Biochemist: The site on this Neptunomonas cytochrome c includes a cysteine, set in a helix among lysine, histidine and phenylalanine side chains. The binder is a nanobody, and both chains are numbered sequentially.

The target sequence is MRKLIAGIVFFMSIAGISQAEVATDDYVTYRQSVFNLMGWHFKQMGAMIQGRTDYDATEFKQRAEAVAALAQMPAEGFIPETRDTQLPHHVKPEVWYQTERFDELMQGLVVSTTELAKQAGAEDKDDLRAAFGKVARQCKSCHDRYRERM

The starting nanobody is QVQLVESGGGLVQAGGSLRLSCAASGADFLPEEMTWFRQAPGKEREFVAAVNLSGRSTTYLPSVKGRFTISRDNAKNTVYLQMSSLKPEDTAVYYCGGVDDEPWGYVGLYDYWGQGTQVTVSS

Structure prediction before any mutation:
């Protein structure tokens, strides 16, 4: 006697649909995490530049290198599929329409952070402050155009 | 639209006290961070003290810590710098700066500046 179990196998293969939605939202979490890490390092560098904390050349260089490495990462998280994400975020819609301008600002961030990392450890504090200021203005330019105020 | 006006400067003997005020005006003005700087003749501007919106987070230049106290009164849109045990080295023009959005003050990008108030400490 053969027992037919044909109906049972058919039902277990479909439960994976929600996996694609989680993968899309992972790009949102990814870009937010990268910007958080960049802000963490950059704020502490800013404190040293302003004299709020003592300047430590070794620490400043390490943080500048971290920021330069992180600056290359956020663009990957801005895929069109995340435009309508239900996750909390502060991204303005213009980022999805003004892609050329957004890409220019992202590239400017990569260039300016790379230059800051190269100048970290320089003895000329005016050059160091100028390189830091350029990165700060690059961050603010992008935020003013594409980030909602909290 | 935001305007900052410093007051309370003057001439004081070493060991004396002054209270500086920075009054802010403008529609919907609630600066996330308010900061005092000072600049002595021939010197670079230097950070003195900062306070966040709630008034609970404060930061001080090490050479003034314990002598100066920053505070804010949000109902009056005013920031204060209480200076005690003043030294001739404290002689400078004192400026307040404000930031609409908190992160930019940490990186030196201030949205608003006052015109400054002179503090002179005689020996």
């Amino acid at each position: 006697m053969r027992k037919l179990i044909a109906g049972i196998v058919f039902f277990m293969s479909i439960a994976g649909i929600s996996q694609a939605e989680v993968a899309t939202d992972d790009y949102v979490t990814y870009r937010q995490s990268v910007f958080n890490l960049m802000g963490w390092h950059f704020k502490q560098m800013g404190a040293m530049i302003q004299g709020r904390t003592d300047y430590d050349a070794t620490e400043f260089k390490q943080r500048a290198e971290a920021v330069a490495a992180l600056a290359q990462m956020p663009a990957e998280g801005f895929i069109p599929e995340t435009r309508d994400t239900q996750l909390p975020h502060h991204v303005k819609p213009e980022v999805w329409y003004q892609t050329e301008r957004f890409d220019e600002l992202m590239q400017g961030l990569v260039v300016s952070t790379t230059e800051l990392a190269k100048q970290a450890g320089a003895e000329d504090k005016d050059d160091l402050r100028a390189a830091f200021g350029k990165v700060a203005r690059q961050c603010k330019s992008c935020h003013d155009r594409y980030r909602e105020r909290m | 639209q935001v305007q900052l006006v410093e007051s309370g400067g003057g001439l004081v003997q070493a060991g004396g006290s002054l209270r500086l005020s920075c009054a802010a005006s403008g529609a919907d003005f609630l600066p996330e961070e308010m900061t005092w700087f000072r600049q002595a003749p021939g010197k670079e501007r230097e950070f003195v003290a900062a306070v966040n919106l709630s008034g609970r987070s404060t930061t001080y230049l090490p050479s003034v810590k314990g002598r100066f106290t920053i505070s804010r009164d949000n109902a009056k849109n005013t920031v204060y710098l209480q200076m005690s045990s003043l030294k001739p080295e404290d002689t400078a023009v004192y400026y307040c700066g404000g930031v609409d959005d908190e992160p930019w003050g940490y990186v030196g990008l201030y949205d608003y500046w006052g015109q400054g108030t002179q503090v002179t400490v005689s020996s």

How do they meet?

Structural biologist: Every structure and binding outcome here is computed, not measured. The nanobody's CDR3 lies against the target's helices, with W104 on that cysteine, C139, and V107 beside it. Acidic binder residues pair with the target's R52, R129, K140, R147 and R149. Each trial is compared with the template, the best design so far.

Biochemist: What does V107N in CDR3 do?

Structural biologist: It underperforms in silico. Valine packs against the target's F42, F132 and A136, whereas the asparagine variant has no reliable pose. A polar amide probably suits that nonpolar patch poorly.

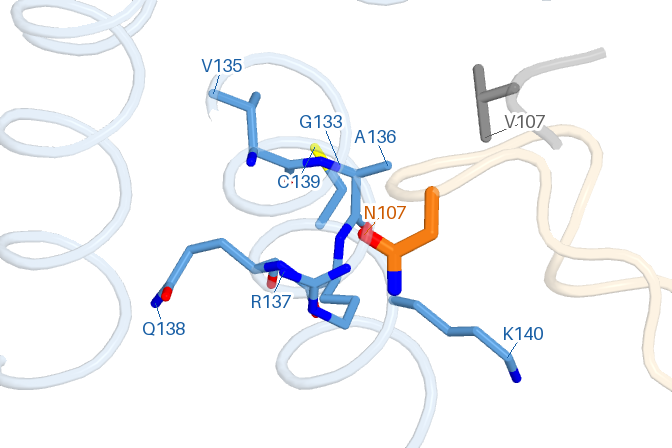
V107N overlaid on the template's pose near target A136 and C139, with the old side chain gray, the new one orange and target residues blue. In every panel, a dashed line is a polar contact in that particular model; some don't hold up in repeat predictions, and the text doesn't count them.

Biochemist: And W104Q/G108D, both in CDR3?

Structural biologist: The pair underperforms in silico. In the template, W104 rests on the target's C139, K140 and H143, and G108 grazes Q50. The variant cannot be placed confidently, so the lost ring, the added charge or both could be responsible.

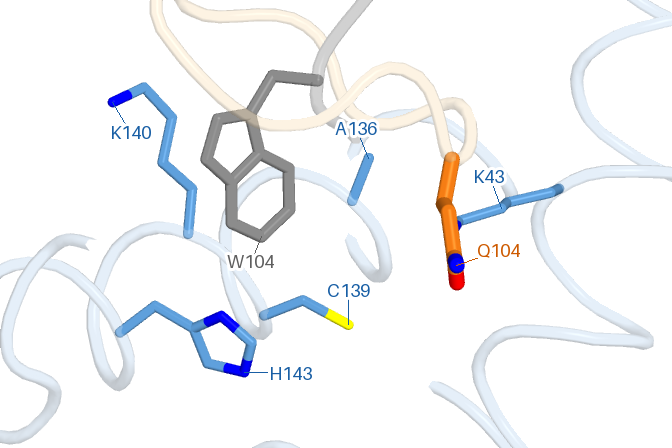
W104Q overlaid on the template's pose near target C139, K140 and H143.

Biochemist: What about T35R in CDR1?

Structural biologist: In silico, it underperforms the template. Threonine only brushes the target's R52. Arginine could bring crowding and a like charge, though the pose is too uncertain to tell.

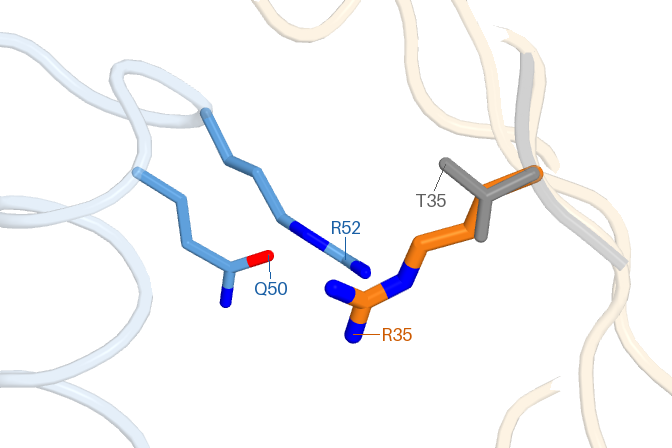
T35R overlaid on the template's pose near target Q50 and R52.

Biochemist: How does A50T/G105R fare, spanning CDR2 and CDR3?

Structural biologist: It underperforms in silico, without a dependable pose. The binder's A50 lies at the edge of target R52, while G105 hydrogen-bonds through its backbone to Q50 and R52. Larger side chains may disturb that arrangement, but their effects cannot be separated.

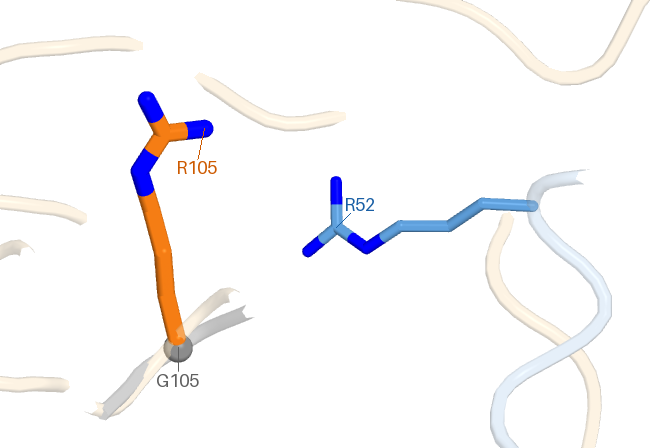
G105R beside target R52.

Biochemist: Back in CDR1, what happens with T35E?

Structural biologist: Glutamate underperforms in silico too, and its pose is unresolved. Since both charges fare worse near the target's R52, I suspect this position prefers a small, neutral side chain.

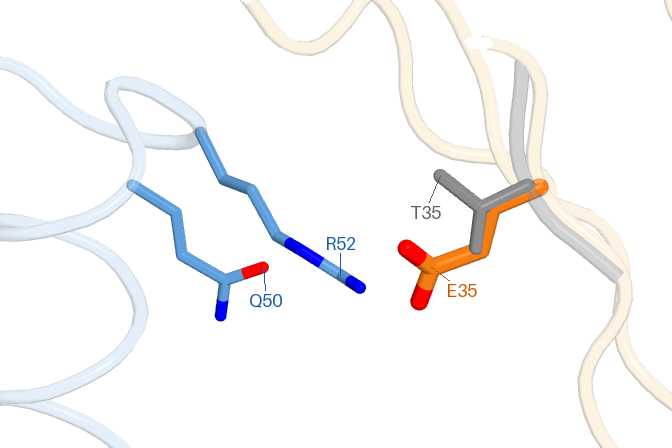
T35E overlaid on the template's pose near target Q50 and R52.

Biochemist: And D101E in CDR3?

Structural biologist: This mutation underperforms in silico. Aspartate forms a salt bridge with the target's R147. Glutamate keeps the charge, so its extra length may be the difficulty, but there is no trustworthy pose to show it.

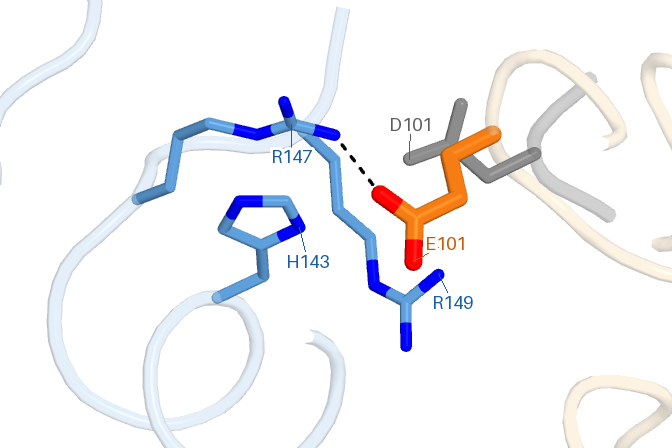
D101E near target H143, R147 and R149.

Biochemist: What comes of P103L, also in CDR3?

Structural biologist: It outperforms in silico and becomes the template. Proline hardly reaches the target's K43, but leucine packs against it, and the binder's Y106 gains contact with A47 and R52. Lysine's hydrocarbon stem is a plausible partner for leucine, and removing proline may also let the loop settle.

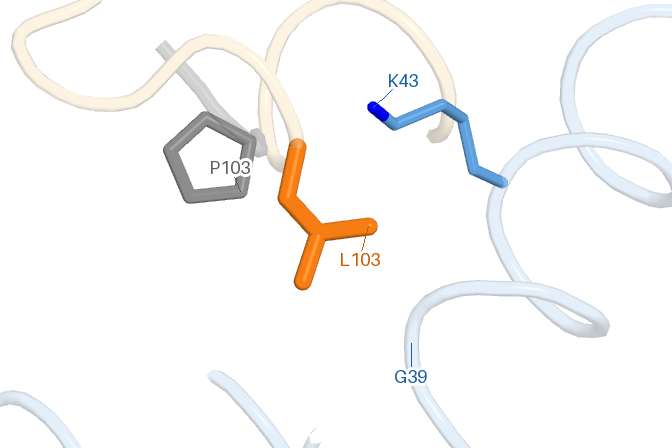
P103L near target G39 and K43.

Biochemist: With L103 in place, how does V107F do?

Structural biologist: Phenylalanine outperforms valine in silico, so it is carried forward. It keeps the target's F42 and A136 and trades F132 for K43 and C139. The ring probably covers this patch more fully, enough to offset the loss of the D101 salt bridge to target R147.

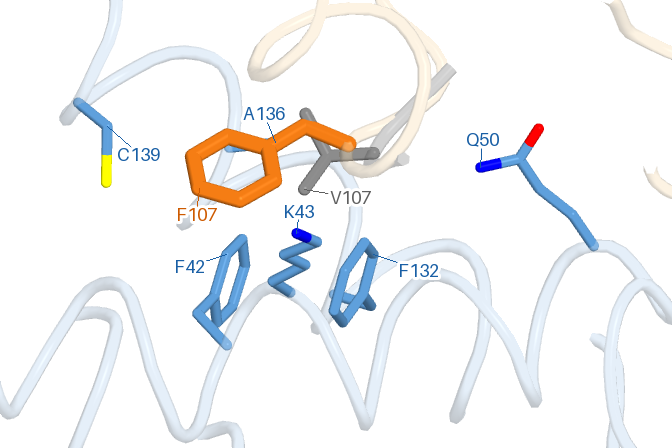
V107F among target F42, K43, F132, A136 and C139.

Biochemist: And P31L in CDR1?

Structural biologist: It outperforms in silico and joins the template. Neither residue touches the target consistently, and the binder's Y110 loses a hydrogen bond to target Q50. The contacts do not explain this gain.

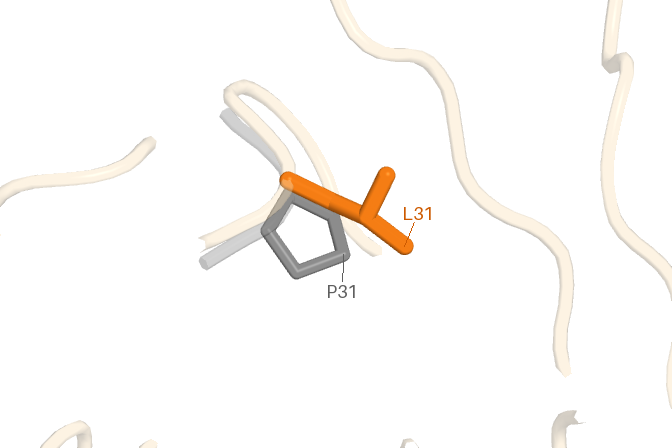
P31L, with no target residue close enough to be drawn.

Biochemist: What does F107W do in CDR3?

Structural biologist: Tryptophan underperforms in silico, so F107 stays. It holds the target's F42 and C139 but gives up K43 and A136, and the binder's W104 comes off C139. The patch seems to suit a single ring better than a fused pair.

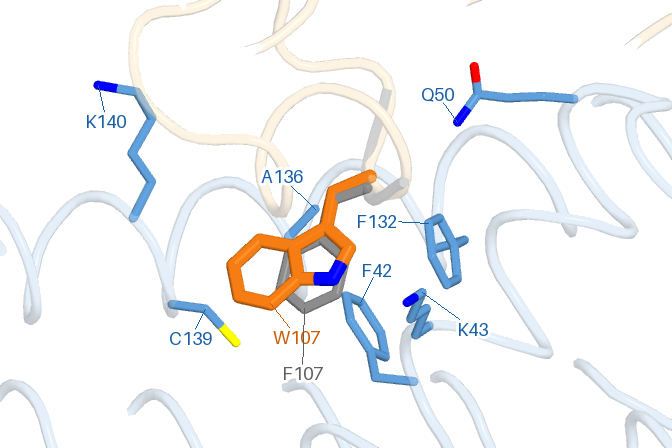
F107W among target F42, K43, A136 and C139.

Biochemist: How about D100E/G108N, both in CDR3?

Structural biologist: Together they outperform in silico and form the new template. E100 keeps the packing and salt bridge with target R149, though it loses a backbone hydrogen bond there. N108 hydrogen-bonds to target Q50, which glycine only skims, a natural pairing of amides.

Elsewhere, the binder's D101 regains R147, Y106 packs on A47 and F107 reaches F132, while Y106 loses its backbone bond to Q50 and L109 leaves R137. Neither mutation can take sole credit.

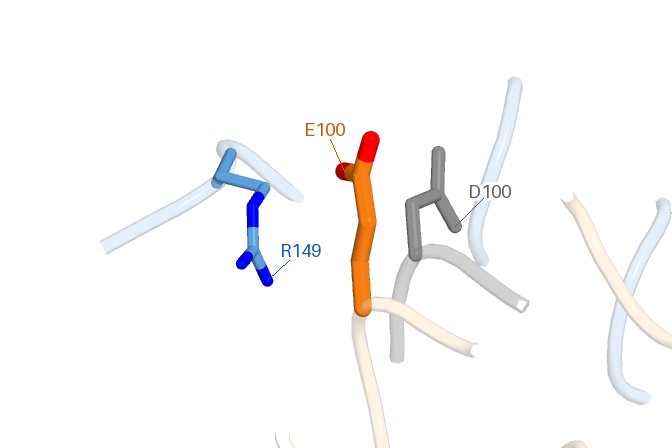
D100E beside target R149.

Biochemist: And Y106M in the same loop?

Structural biologist: It roughly matches the template in silico, and tyrosine is retained. Tyrosine spans the target's K43, A47 and R52, whereas methionine keeps only K43. The binder also loses packing from L103 to K43 and from F107 to F132, plus the G105 bond to R52.

In exchange, framework E44 bridges to R129, framework F47 makes a backbone bond with Q50, and F107 meets K43. Those shifts may balance out.

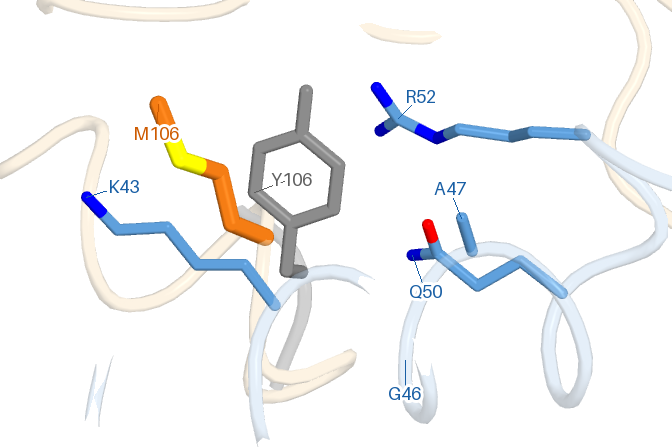
Y106M near target K43, A47 and R52.

Biochemist: What is the result for E100D/W104F in CDR3?

Structural biologist: This combination outperforms in silico and takes over as the template, restoring the original aspartate. D100 still pairs with the target's R149, and F104 covers C139, K140 and H143 just as tryptophan does. The smaller ring might fit more easily beside F107, but unchanged partners explain little, and either mutation could contribute.

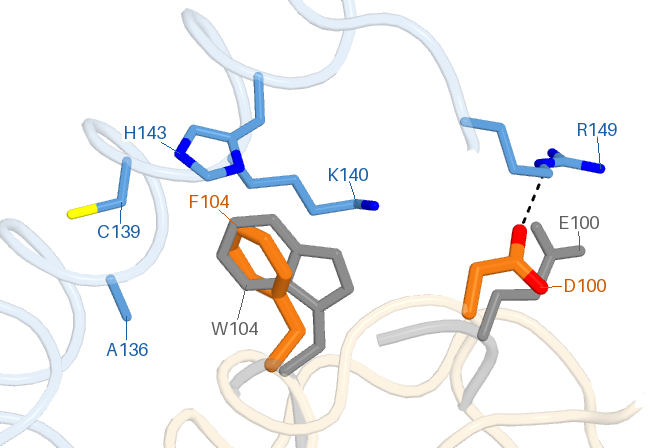
E100D/W104F near target C139, K140, H143 and R149.

Biochemist: And F104I/D111R, again in CDR3?

Structural biologist: The pair comes out about level in silico, leaving the template unchanged. Isoleucine keeps the target's C139 and K140 but loses H143, and R111 replaces a salt bridge to K140 with a nearby like charge. The binder's L103 also leaves K43, and G105 loses its bond to R52.

CDR1 may compensate, as F29 packs against target R149 and E32 engages R147 and M150.

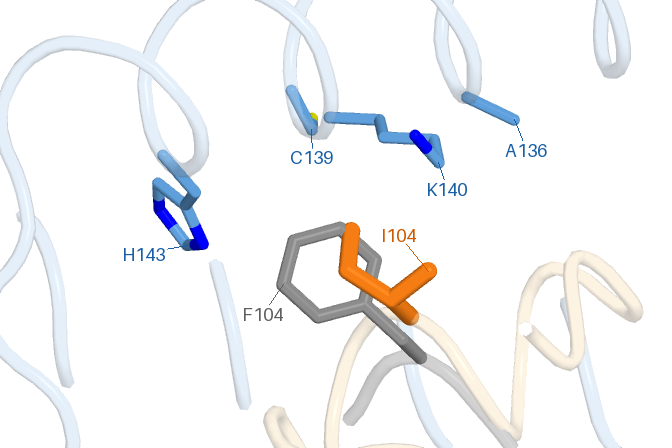
F104I near target C139, K140 and H143.

Biochemist: How does L103K/F107I fare in that loop?

Structural biologist: It underperforms in silico by a wide margin, and no convincing pose emerges. Lysine would put a positive charge where leucine meets the target's K43. Isoleucine removes the ring lying across F42, F132, A136 and C139. Either change could be costly.

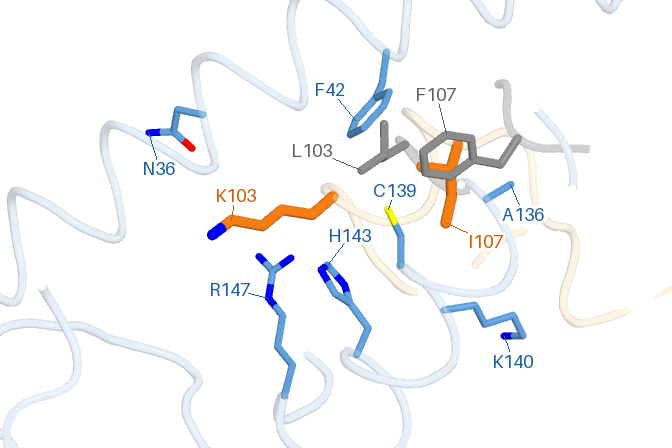
L103K/F107I overlaid on the template's pose near target F42, A136 and C139.

Biochemist: What about A50Y in CDR2?

Structural biologist: In silico, it underperforms heavily. Tyrosine packs against the target's R52, which alanine scarcely contacts, and the binder's F29 gains R149. However, Y110 loses the hydrogen bond to Q50 that it has in this template. The added bulk may upset the polar network there, so extra contact need not mean a better fit.

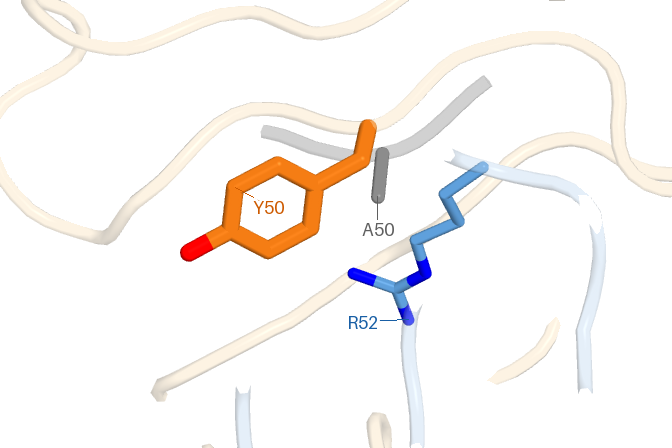
A50Y beside target R52.

Biochemist: And Y110D in CDR3?

Structural biologist: Aspartate underperforms sharply in silico. Tyrosine hydrogen-bonds to the target's Q50 and R52, while aspartate makes no lasting contact, probably because it is too short. The binder's D111 also ends up near the like-charged target D144. New packing from binder F47 to Q50 and from L103 to F42 does not make up the difference.

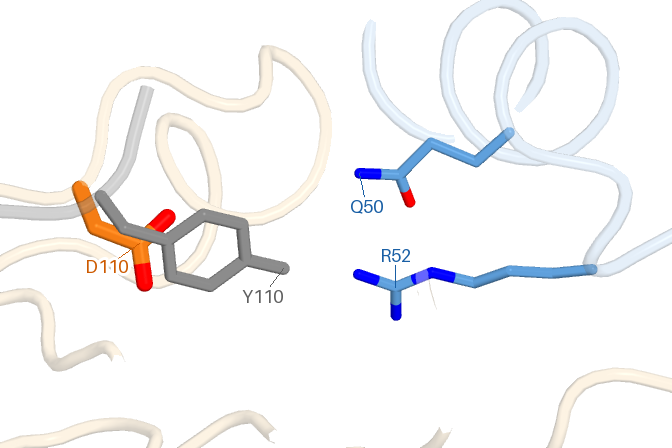
Y110D near target Q50 and R52.

Biochemist: Which design is best overall?

Structural biologist: The one carrying P31L/P103L/W104F/V107F/G108N. It far outperforms the starting nanobody in silico, and its interface is confidently predicted.

Its sequence is QVQLVESGGGLVQAGGSLRLSCAASGADFLLEEMTWFRQAPGKEREFVAAVNLSGRSTTYLPSVKGRFTISRDNAKNTVYLQMSSLKPEDTAVYYCGGVDDELFGYFNLYDYWGQGTQVTVSS

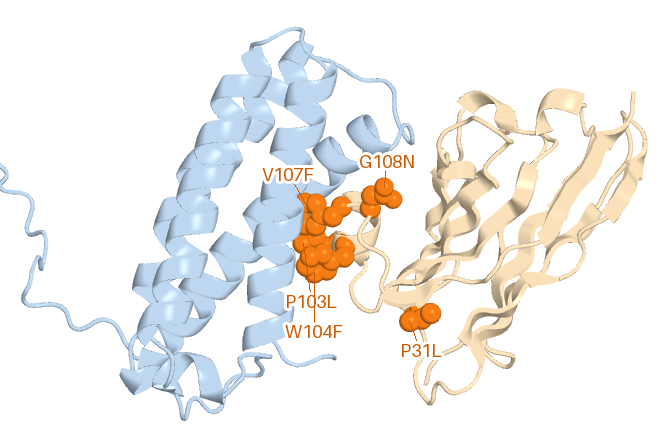
The final complex, with the target pale blue, the binder pale orange and side chains that differ from the start shown as orange spheres.

Biochemist: So what does this target want from a binder?

Structural biologist: The predictions favor a nonpolar CDR3 center with polar contacts around it. At binder position 107, phenylalanine does best against the target's F42, F132, A136 and C139. Position 104 suits a hydrophobic residue over C139 and K140, with a ring also reaching H143. L103 covers K43, L109 lies on A136 and K140, and position 106 accepts tyrosine or methionine. Leucine is also favored at 31, for reasons the contacts leave open.

Around that center, the target's Q50 and R52 take hydrogen bonds from the G105 backbone and Y110, with N108 adding one to Q50. The binder's E33 and F47 also engage R52. D100, D101 and D111 pair with R149, R147 and K140, although the last bridge appears expendable when other contacts shift.

The predictions argue against asparagine or tryptophan at 107, glutamate at 101 and long charged side chains at 35. The steepest predicted losses from single mutations come from adding bulk at binder position 50 and shortening Y110 to aspartate, both beside the target's R52.